Side-chain changes in an antibody Fv modelled against a TumE family protein

The target is a toxin-antitoxin system TumE family protein from Thiothrix lacustris, possibly a single domain of it.

Target sequence: MAYNTMMKAKKLLDSKHAFDDGAIQQLVIWDLPKPVFGSQHHYKYSLYYGKNGERIVGYDNERGKGDHKHIHGQEYPYTFSGLDVLVRDFLDDVKRVKHER

Starting Fv, with heavy (HC) and light (LC) chains each numbered sequentially: VH: EVQLVESGGGLVQPGRSLRLSCAASGFTFSSYNMHWARQVPGKGLEWVSGISYDGSTIEYADSVKGRFAMSRDNAKNSLYLEMNSLRTEDTALYYCAKDPNENSDDLPSHFDVWGQGTTVTVSS VL: DIQMTQSPSSLSASVGDRVTITCRASQSIYIKLSWYQQKPGKAPKLLINSALIPESGVPPWFSGSGSGTDFTLTISSLQPEDFATYYCQQDYDLPLTFGQGTKVEIK

This is the structural model for those sequences.
């Protein structure tokens, strides 16, 4: 009898990059067996770009708050439209904030 | 500098054995899952086998299962592939390849570093 | 096993051309797809991981897109050093499988 493998969370992305200026970019995405509370999908994610312990860009759907993003400490709702769109939107925001300073 | 250097290839007859080695340097070898892949000249790439960072999980492609044995020696920063009962279809350039993720519990991965390969020719 | 089918098998292009290479998986692999470049006599070099994340040092004219079963590598302005063979690879499940390759040649 197979163990509960089909019900187990699967890690789809686990990426960390440290930049020369001390910034950290970290992307974690899980495919969960059940829908994430507050989202209409079953992916749990935490995409982070920050420096000196300060989050500059963040995308997450943790703590039952649904899909949302953070830019310079301000929180906005986010509409999830697929994994590739999610990662692209995050990377575009990181590129934008890096060009600001 | 992260480097992987394969050795131990050669020309052998069908049914014989070879042992490939891969010497790793420039990173904490014991923290990364490692793989063997191969490439037939003029053909594509084929995954051969993978081993977890602590050696607790080893998986093989069906075409080599039961004939090849993969191992690692974390004290020597070395990866090995023991190839037994070699067949002509095992003729290829063999690469060792590194999972980029530290201490990953998931063996499936892409590869951020490849060696230059060592050639195995199985011919009568 | 998850089959990866690349298209085209080869192409000829000029410096400055926009080149697109596609990769199709026989089942959904979400975004667990990588692109490699291989020049004659050299090991494969990772360009793109997770469908769209460029590796450090990869030129900005390389980009990846797609999810599920259909993926694209785009070279927006082909350079002399970009003539090579390109492979996609899925890492969703074992056995790990590669596309058959796309050779990009000078016209």

All structures and binding effects come from computation, and none has been measured.

1. For the LC L52Y/I53M/S56N mutant, we expect much weaker binding than for the starting design, which remains the incumbent. In that design, CDR-L2 rests on the target: LC L52 meets helical D84 and V87, LC I53 spans V87 and strand residue L13, and LC S56 grazes H17. The mutant cannot be placed reliably, so its contacts are unknown. Tyrosine may be too bulky beside the helix.

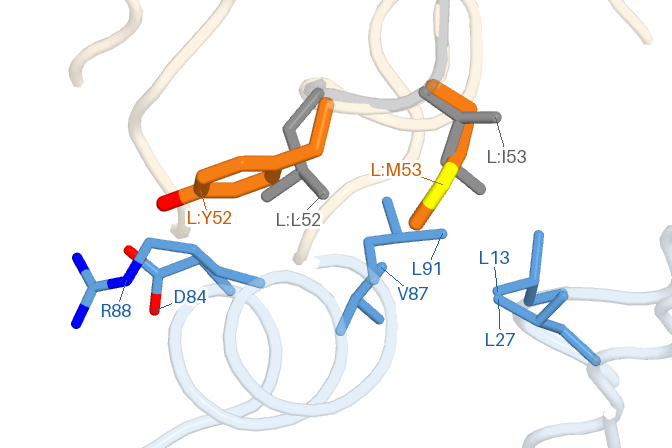
LC I53M/L52Y laid onto the earlier design's pose near target L13, D84 and V87, with old side chains gray, new ones orange and target residues blue. Only one of the repeated predictions is pictured each time, with dashes for its possible hydrogen bonds; only those that persist from model to model count as bonds in the text.

2. Following LC Y30F/Y92F, predicted binding is sharply reduced. In CDR-L1, Y30 lies against target L12, Y43 and L83 and hydrogen-bonds to target D31. Phenylalanine, lacking the hydroxyl, keeps only L12 and L83. In CDR-L3, Y92 leans on target K10 and hydrogen-bonds to it through its own backbone, whereas F92 only brushes it. LC I31 also leaves target L83. Either hydroxyl may help seat its loop.

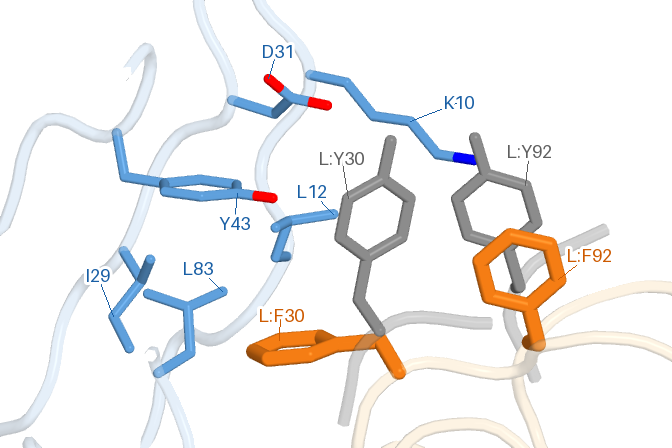
LC Y30F/Y92F with target K10, L12, D31, Y43 and L83.

3. For modelled binding, LC Y30R/Y92K is very harmful. LC R30 keeps target L12 and forms a salt bridge with D31, but gives up Y43 and L83. LC K92 has no lasting contact, plausibly because target K10 repels a like charge, and LC K32 loses its packing against target L12. The new salt bridge evidently does not offset these losses.

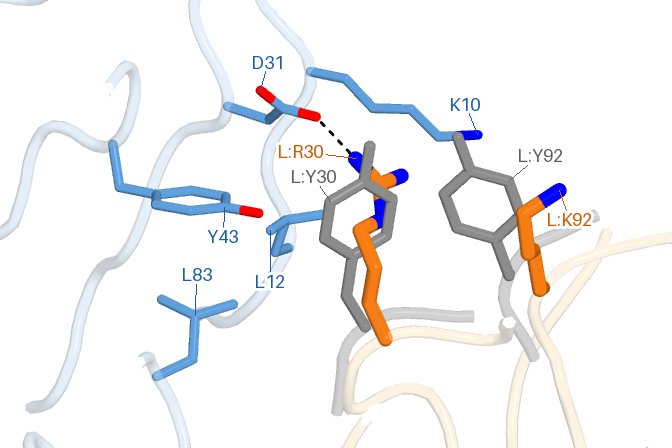
LC Y30R/Y92K with target K10, L12 and D31.

4. The LC L52I/I53T mutant is expected to bind far more weakly than the incumbent. LC I52 shifts from target D84 and V87 to V87 and R88. The smaller, polar LC T53 loses L13 and only skims V87 and L91. LC I31 gains target L13, and the LC G66 backbone hydrogen-bonds to D84, but poorer coverage of the nonpolar patch between strand and helix probably outweighs both.

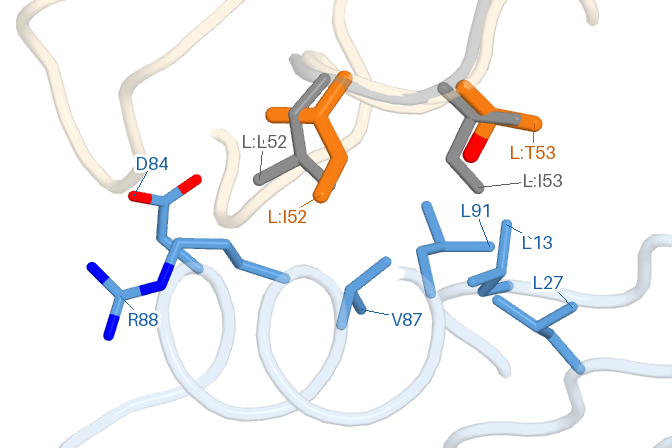
LC L52I/I53T with target L13, D84, V87, R88 and L91.

5. Following LC L52Y/S56T/Y92G, predicted binding falls steeply, and no dependable complex emerges. Glycine removes the ring that lay against target K10, while tyrosine again replaces the leucine beside D84 and V87. Either could be disruptive, and neither can be separated from the change near target H17.

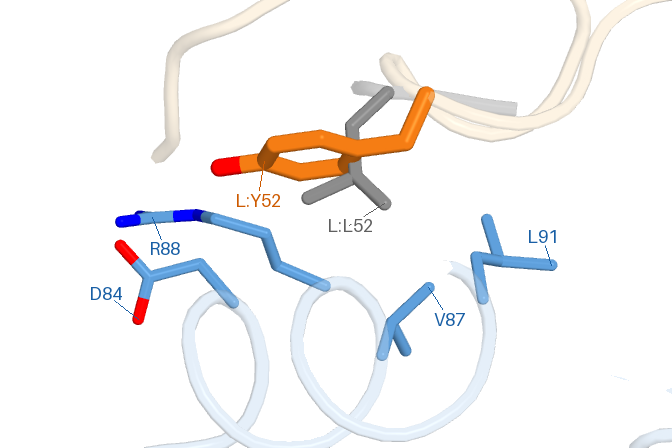
LC L52Y with target D84, V87, R88 and L91.

6. LC Y30T/S50D/L52F is strongly detrimental to computed binding, and the mutant's position on the target is uncertain. It shortens the LC side chain that reached target D31 and Y43, puts a charge where LC S50 grazed nonpolar L13, and brings a ring to the helix. Crowding by that ring would fit mutants 1 and 5.

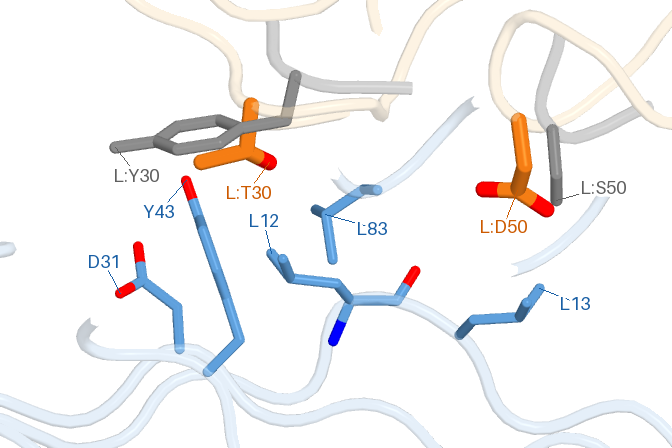
LC Y30T/S50D with target L12, L13, D31 and Y43.

7. For LC I29V/Y30V, we expect stronger binding than the incumbent's, and both changes are carried forward. LC residue 29 has no sustained target contact before or after. LC V30 retains only target L12, giving up Y43, L83 and the hydrogen bond to D31. Elsewhere, LC D93 gains a salt bridge with target K10. A slimmer CDR-L1 may let the Fv settle into this charge pairing.

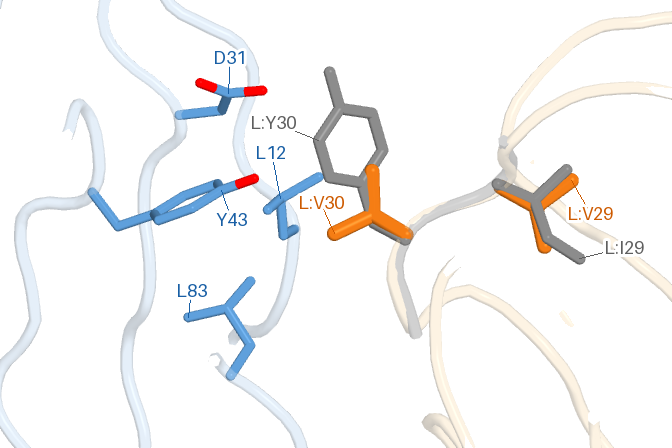
LC Y30V/I29V with target L12, D31, Y43 and L83.

8. Following HC N101L with LC L52A, predicted binding is reduced relative to mutant 7. In CDR-H3, leucine rests against target D14, which asparagine only grazed, but it cannot offer that acid a polar side-chain partner. LC A52 loses target D84 and V87 and merely brushes L91. Alanine is probably too short to cover the helix.

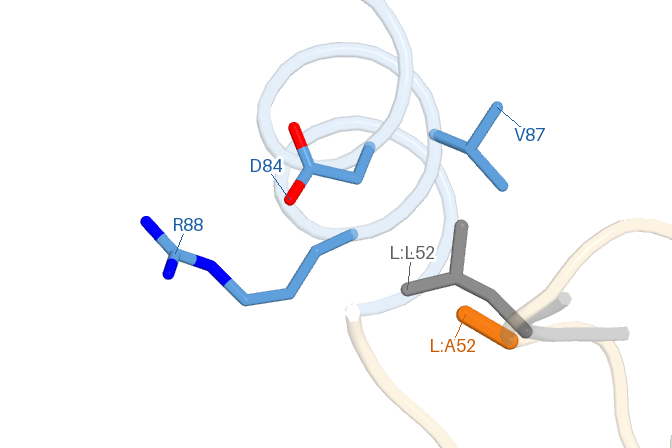
LC L52A with target D84, V87 and R88.

9. For modelled binding, LC I31L/D93N is harmful. Leucine adds target D84 to the L83 contact of LC I31, but neutral LC N93 cannot keep the salt bridge with target K10. LC K32 also loses its hydrogen bond to the target L12 backbone, and LC I53 leaves V87. The altered branching at position 31 may displace neighbouring loops.

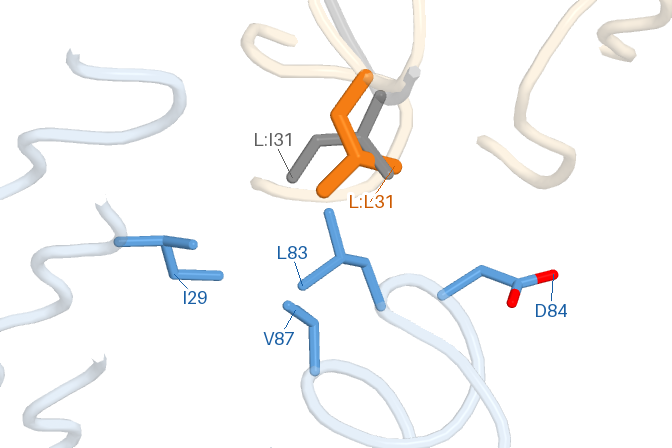
LC I31L with target I29, L83, D84 and V87.

10. We expect the LC I31L/S56D mutant to bind more weakly than the incumbent. LC L31 again touches target L83 and D84, and LC D56 gains a hydrogen bond to H17. The same LC K32 and I53 contacts disappear, as does the salt bridge to target K10, although LC D93 is intact. The repetition implicates the shared I31L without isolating it.

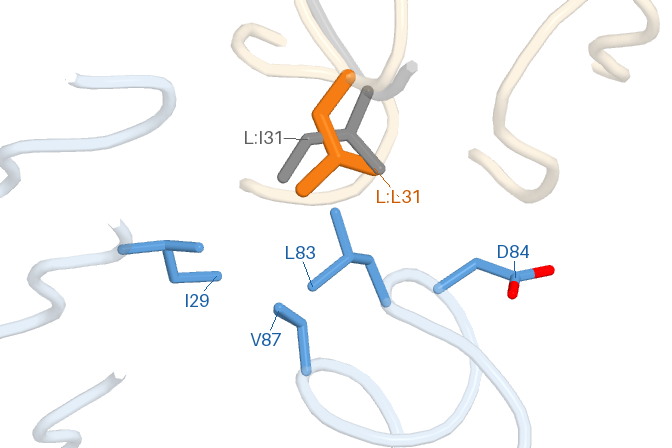
LC I31L with target L83, D84 and V87.

11. Following LC V30F/S56L, predicted binding is greatly reduced. LC F30 loses valine's contact with target L12 and only grazes Y43, while LC L56 settles against H17. LC Y92 no longer lies along target K10, and the LC D93 salt bridge breaks. A rigid ring with no polar tip may fit poorly at position 30, consistent with mutant 2.

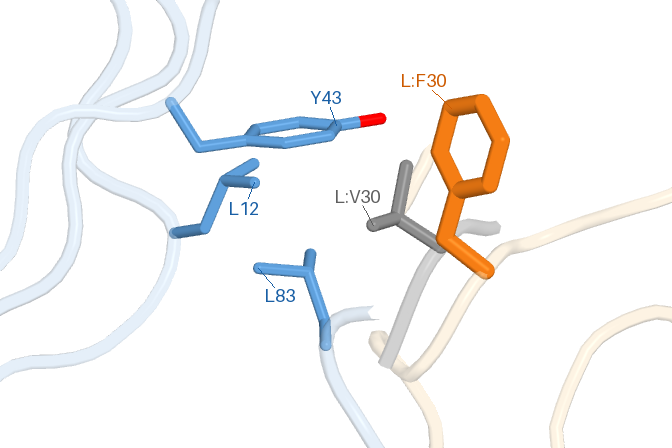
LC V30F with target L12, Y43 and L83.

12. For computed binding, LC K32R/S56G is essentially inconsequential, and mutant 7 stays the incumbent. Arginine preserves the packing and backbone hydrogen bond that LC K32 makes with target L12, and also bonds to the K11 backbone. LC G56 drops a marginal contact with H17, and the LC D93 salt bridge is lost. Gains and losses may cancel.

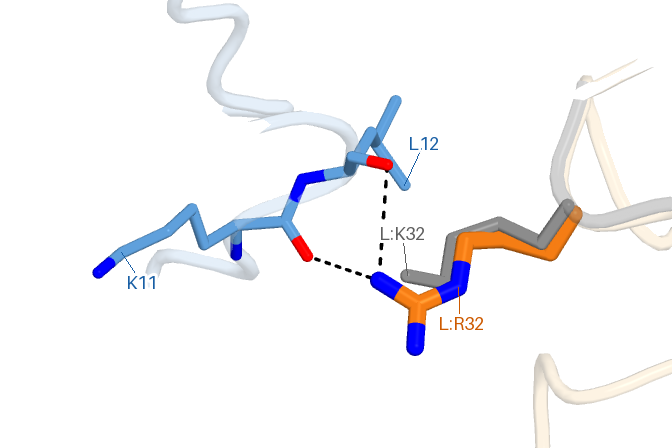
LC K32R with target K11 and L12.

13. For HC I58T/D99T with LC I53L, we expect stronger binding than the incumbent's, and all three changes are kept. LC L53 retains target L13 and V87 and extends to L27 and L91, covering more of the nonpolar surface between strand and helix. Neither HC position makes steady contact before or after, but HC N101 gains a hydrogen bond to the target D14 backbone. The leucine is the most direct explanation, though indirect HC effects are possible.

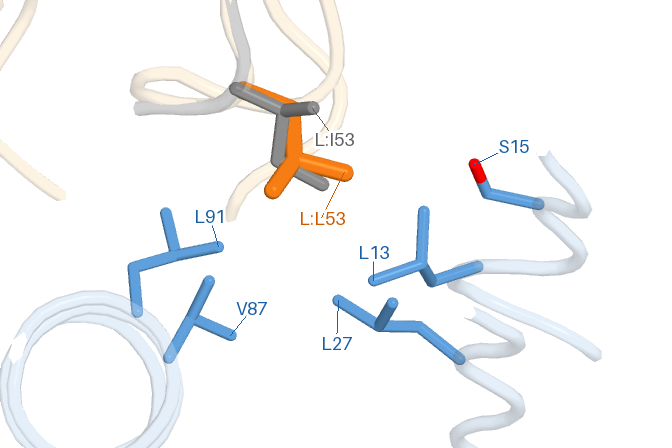
LC I53L with target L13, L27, V87 and L91.

14. Following LC S56R/Y92N, predicted binding is reduced relative to mutant 13. LC R56 reaches target H17, which serine no longer touches. LC N92 keeps the backbone hydrogen bond to target K10 and adds a side-chain one, but loses the ring's packing. LC K32 also loses its bond to the target L12 backbone. Hydrogen bonding seems a poor substitute for tyrosine lying along the lysine.

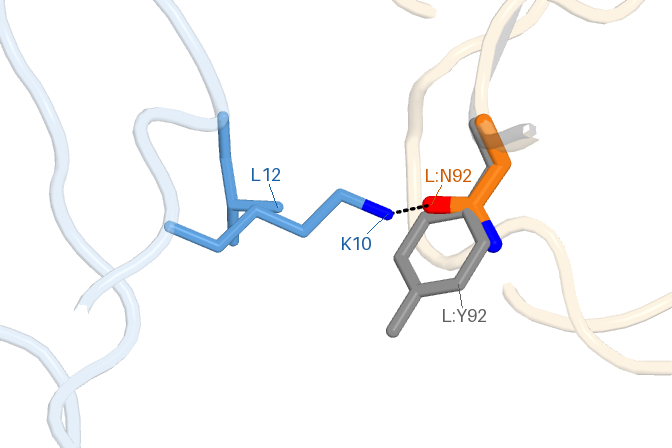
LC Y92N with target K10 and L12.

15. HC D106S with LC L53T/S56N is very harmful to modelled binding, and no trustworthy arrangement is found. HC D106 had only grazed target K11, and LC S56 had no stable contact. As in mutant 4, threonine at LC 53 is a likely cause, being small and polar for the patch formed by target L13, L27, V87 and L91.

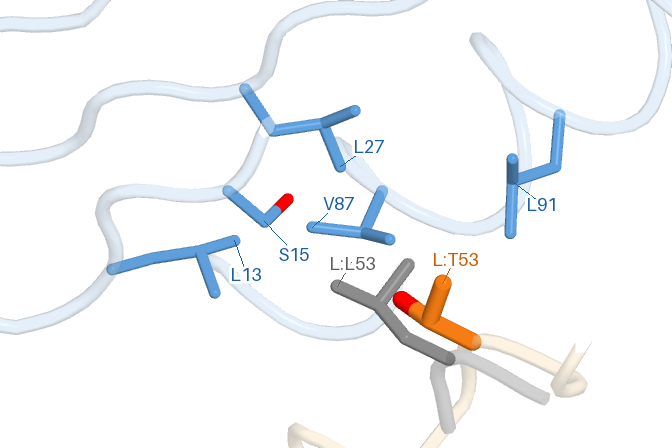
LC L53T with target L13, L27, V87 and L91.

16. For HC D106F with LC I31E/L52P, we expect much weaker binding than the incumbent's. The complex is too uncertain to assign contacts. Glutamate brings a negative charge where LC I31 lightly touched target I29, L83 and acidic D84. Proline replaces the leucine covering D84, V87 and R88 and may distort CDR-L2. The HC change also removes an acid near target K11.

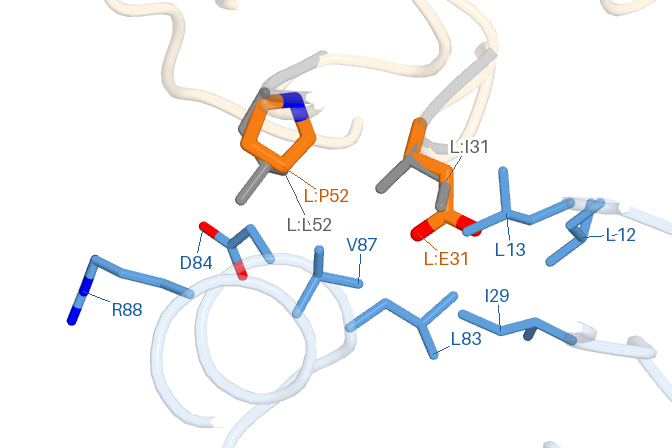
LC L52P/I31E laid onto the earlier design's pose near target L83, D84, V87 and R88.

17. Following LC V30K/E55Q, predicted binding is enhanced, and the mutant becomes the incumbent. LC K30 keeps target L12, forms a salt bridge with D31 and hydrogen-bonds to Y43; its hydrocarbon stem and charged tip appear to suit this mixed surface. LC residue 55 has no steady contact in either form. LC I31 gains target L13 and framework LC S67 hydrogen-bonds to D84, while LC K32 loses its bond to the L12 backbone. Arginine also reached D31 in mutant 3, but without the Y43 bond and with LC Y92 replaced.

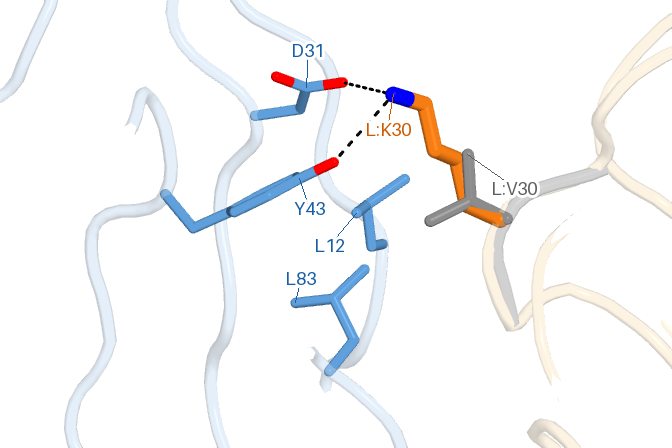
LC V30K with target L12, D31, Y43 and L83.

Mutant 17 is the best design overall, with a confidently modelled interface and far stronger predicted binding than the start. It carries HC I58T/D99T and LC I29V/Y30K/I53L/E55Q.

Final sequence: VH: EVQLVESGGGLVQPGRSLRLSCAASGFTFSSYNMHWARQVPGKGLEWVSGISYDGSTTEYADSVKGRFAMSRDNAKNSLYLEMNSLRTEDTALYYCAKTPNENSDDLPSHFDVWGQGTTVTVSS VL: DIQMTQSPSSLSASVGDRVTITCRASQSVKIKLSWYQQKPGKAPKLLINSALLPQSGVPPWFSGSGSGTDFTLTISSLQPEDFATYYCQQDYDLPLTFGQGTKVEIK

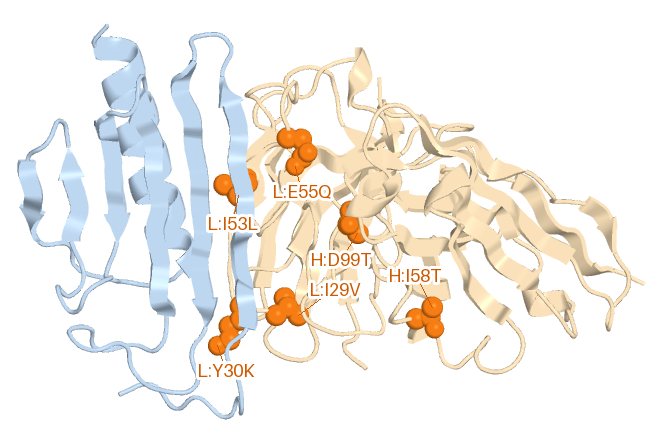
The whole final complex, with the target pale blue, the binder pale orange and side chains that differ from the start as orange spheres.

The predictions favor an LC-dominated interface spanning the target's strands and helix, although no change was tested alone. At its nonpolar centre they favor leucine at LC 52, against target D84, V87 and R88, leucine at LC 53, against L13, L27 and L91, and isoleucine at LC 31, against L13 and L83. Around this, they favor lysine at LC 30 for target L12, D31 and Y43, a long basic side chain at LC 32 over L12, and tyrosine at LC 92 with aspartate at LC 93 for K10. LC S67 and HC N101 add hydrogen bonds to target D84 and the D14 backbone, respectively.

The predictions argue against replacing LC L52 or Y92, and against threonine at LC 53, phenylalanine at LC 30, and leucine or glutamate at LC 31. Added contact with target H17 from LC 56 never accompanies a predicted gain, so the models favor preserving the nonpolar centre and the contacts with K10 over extending that edge.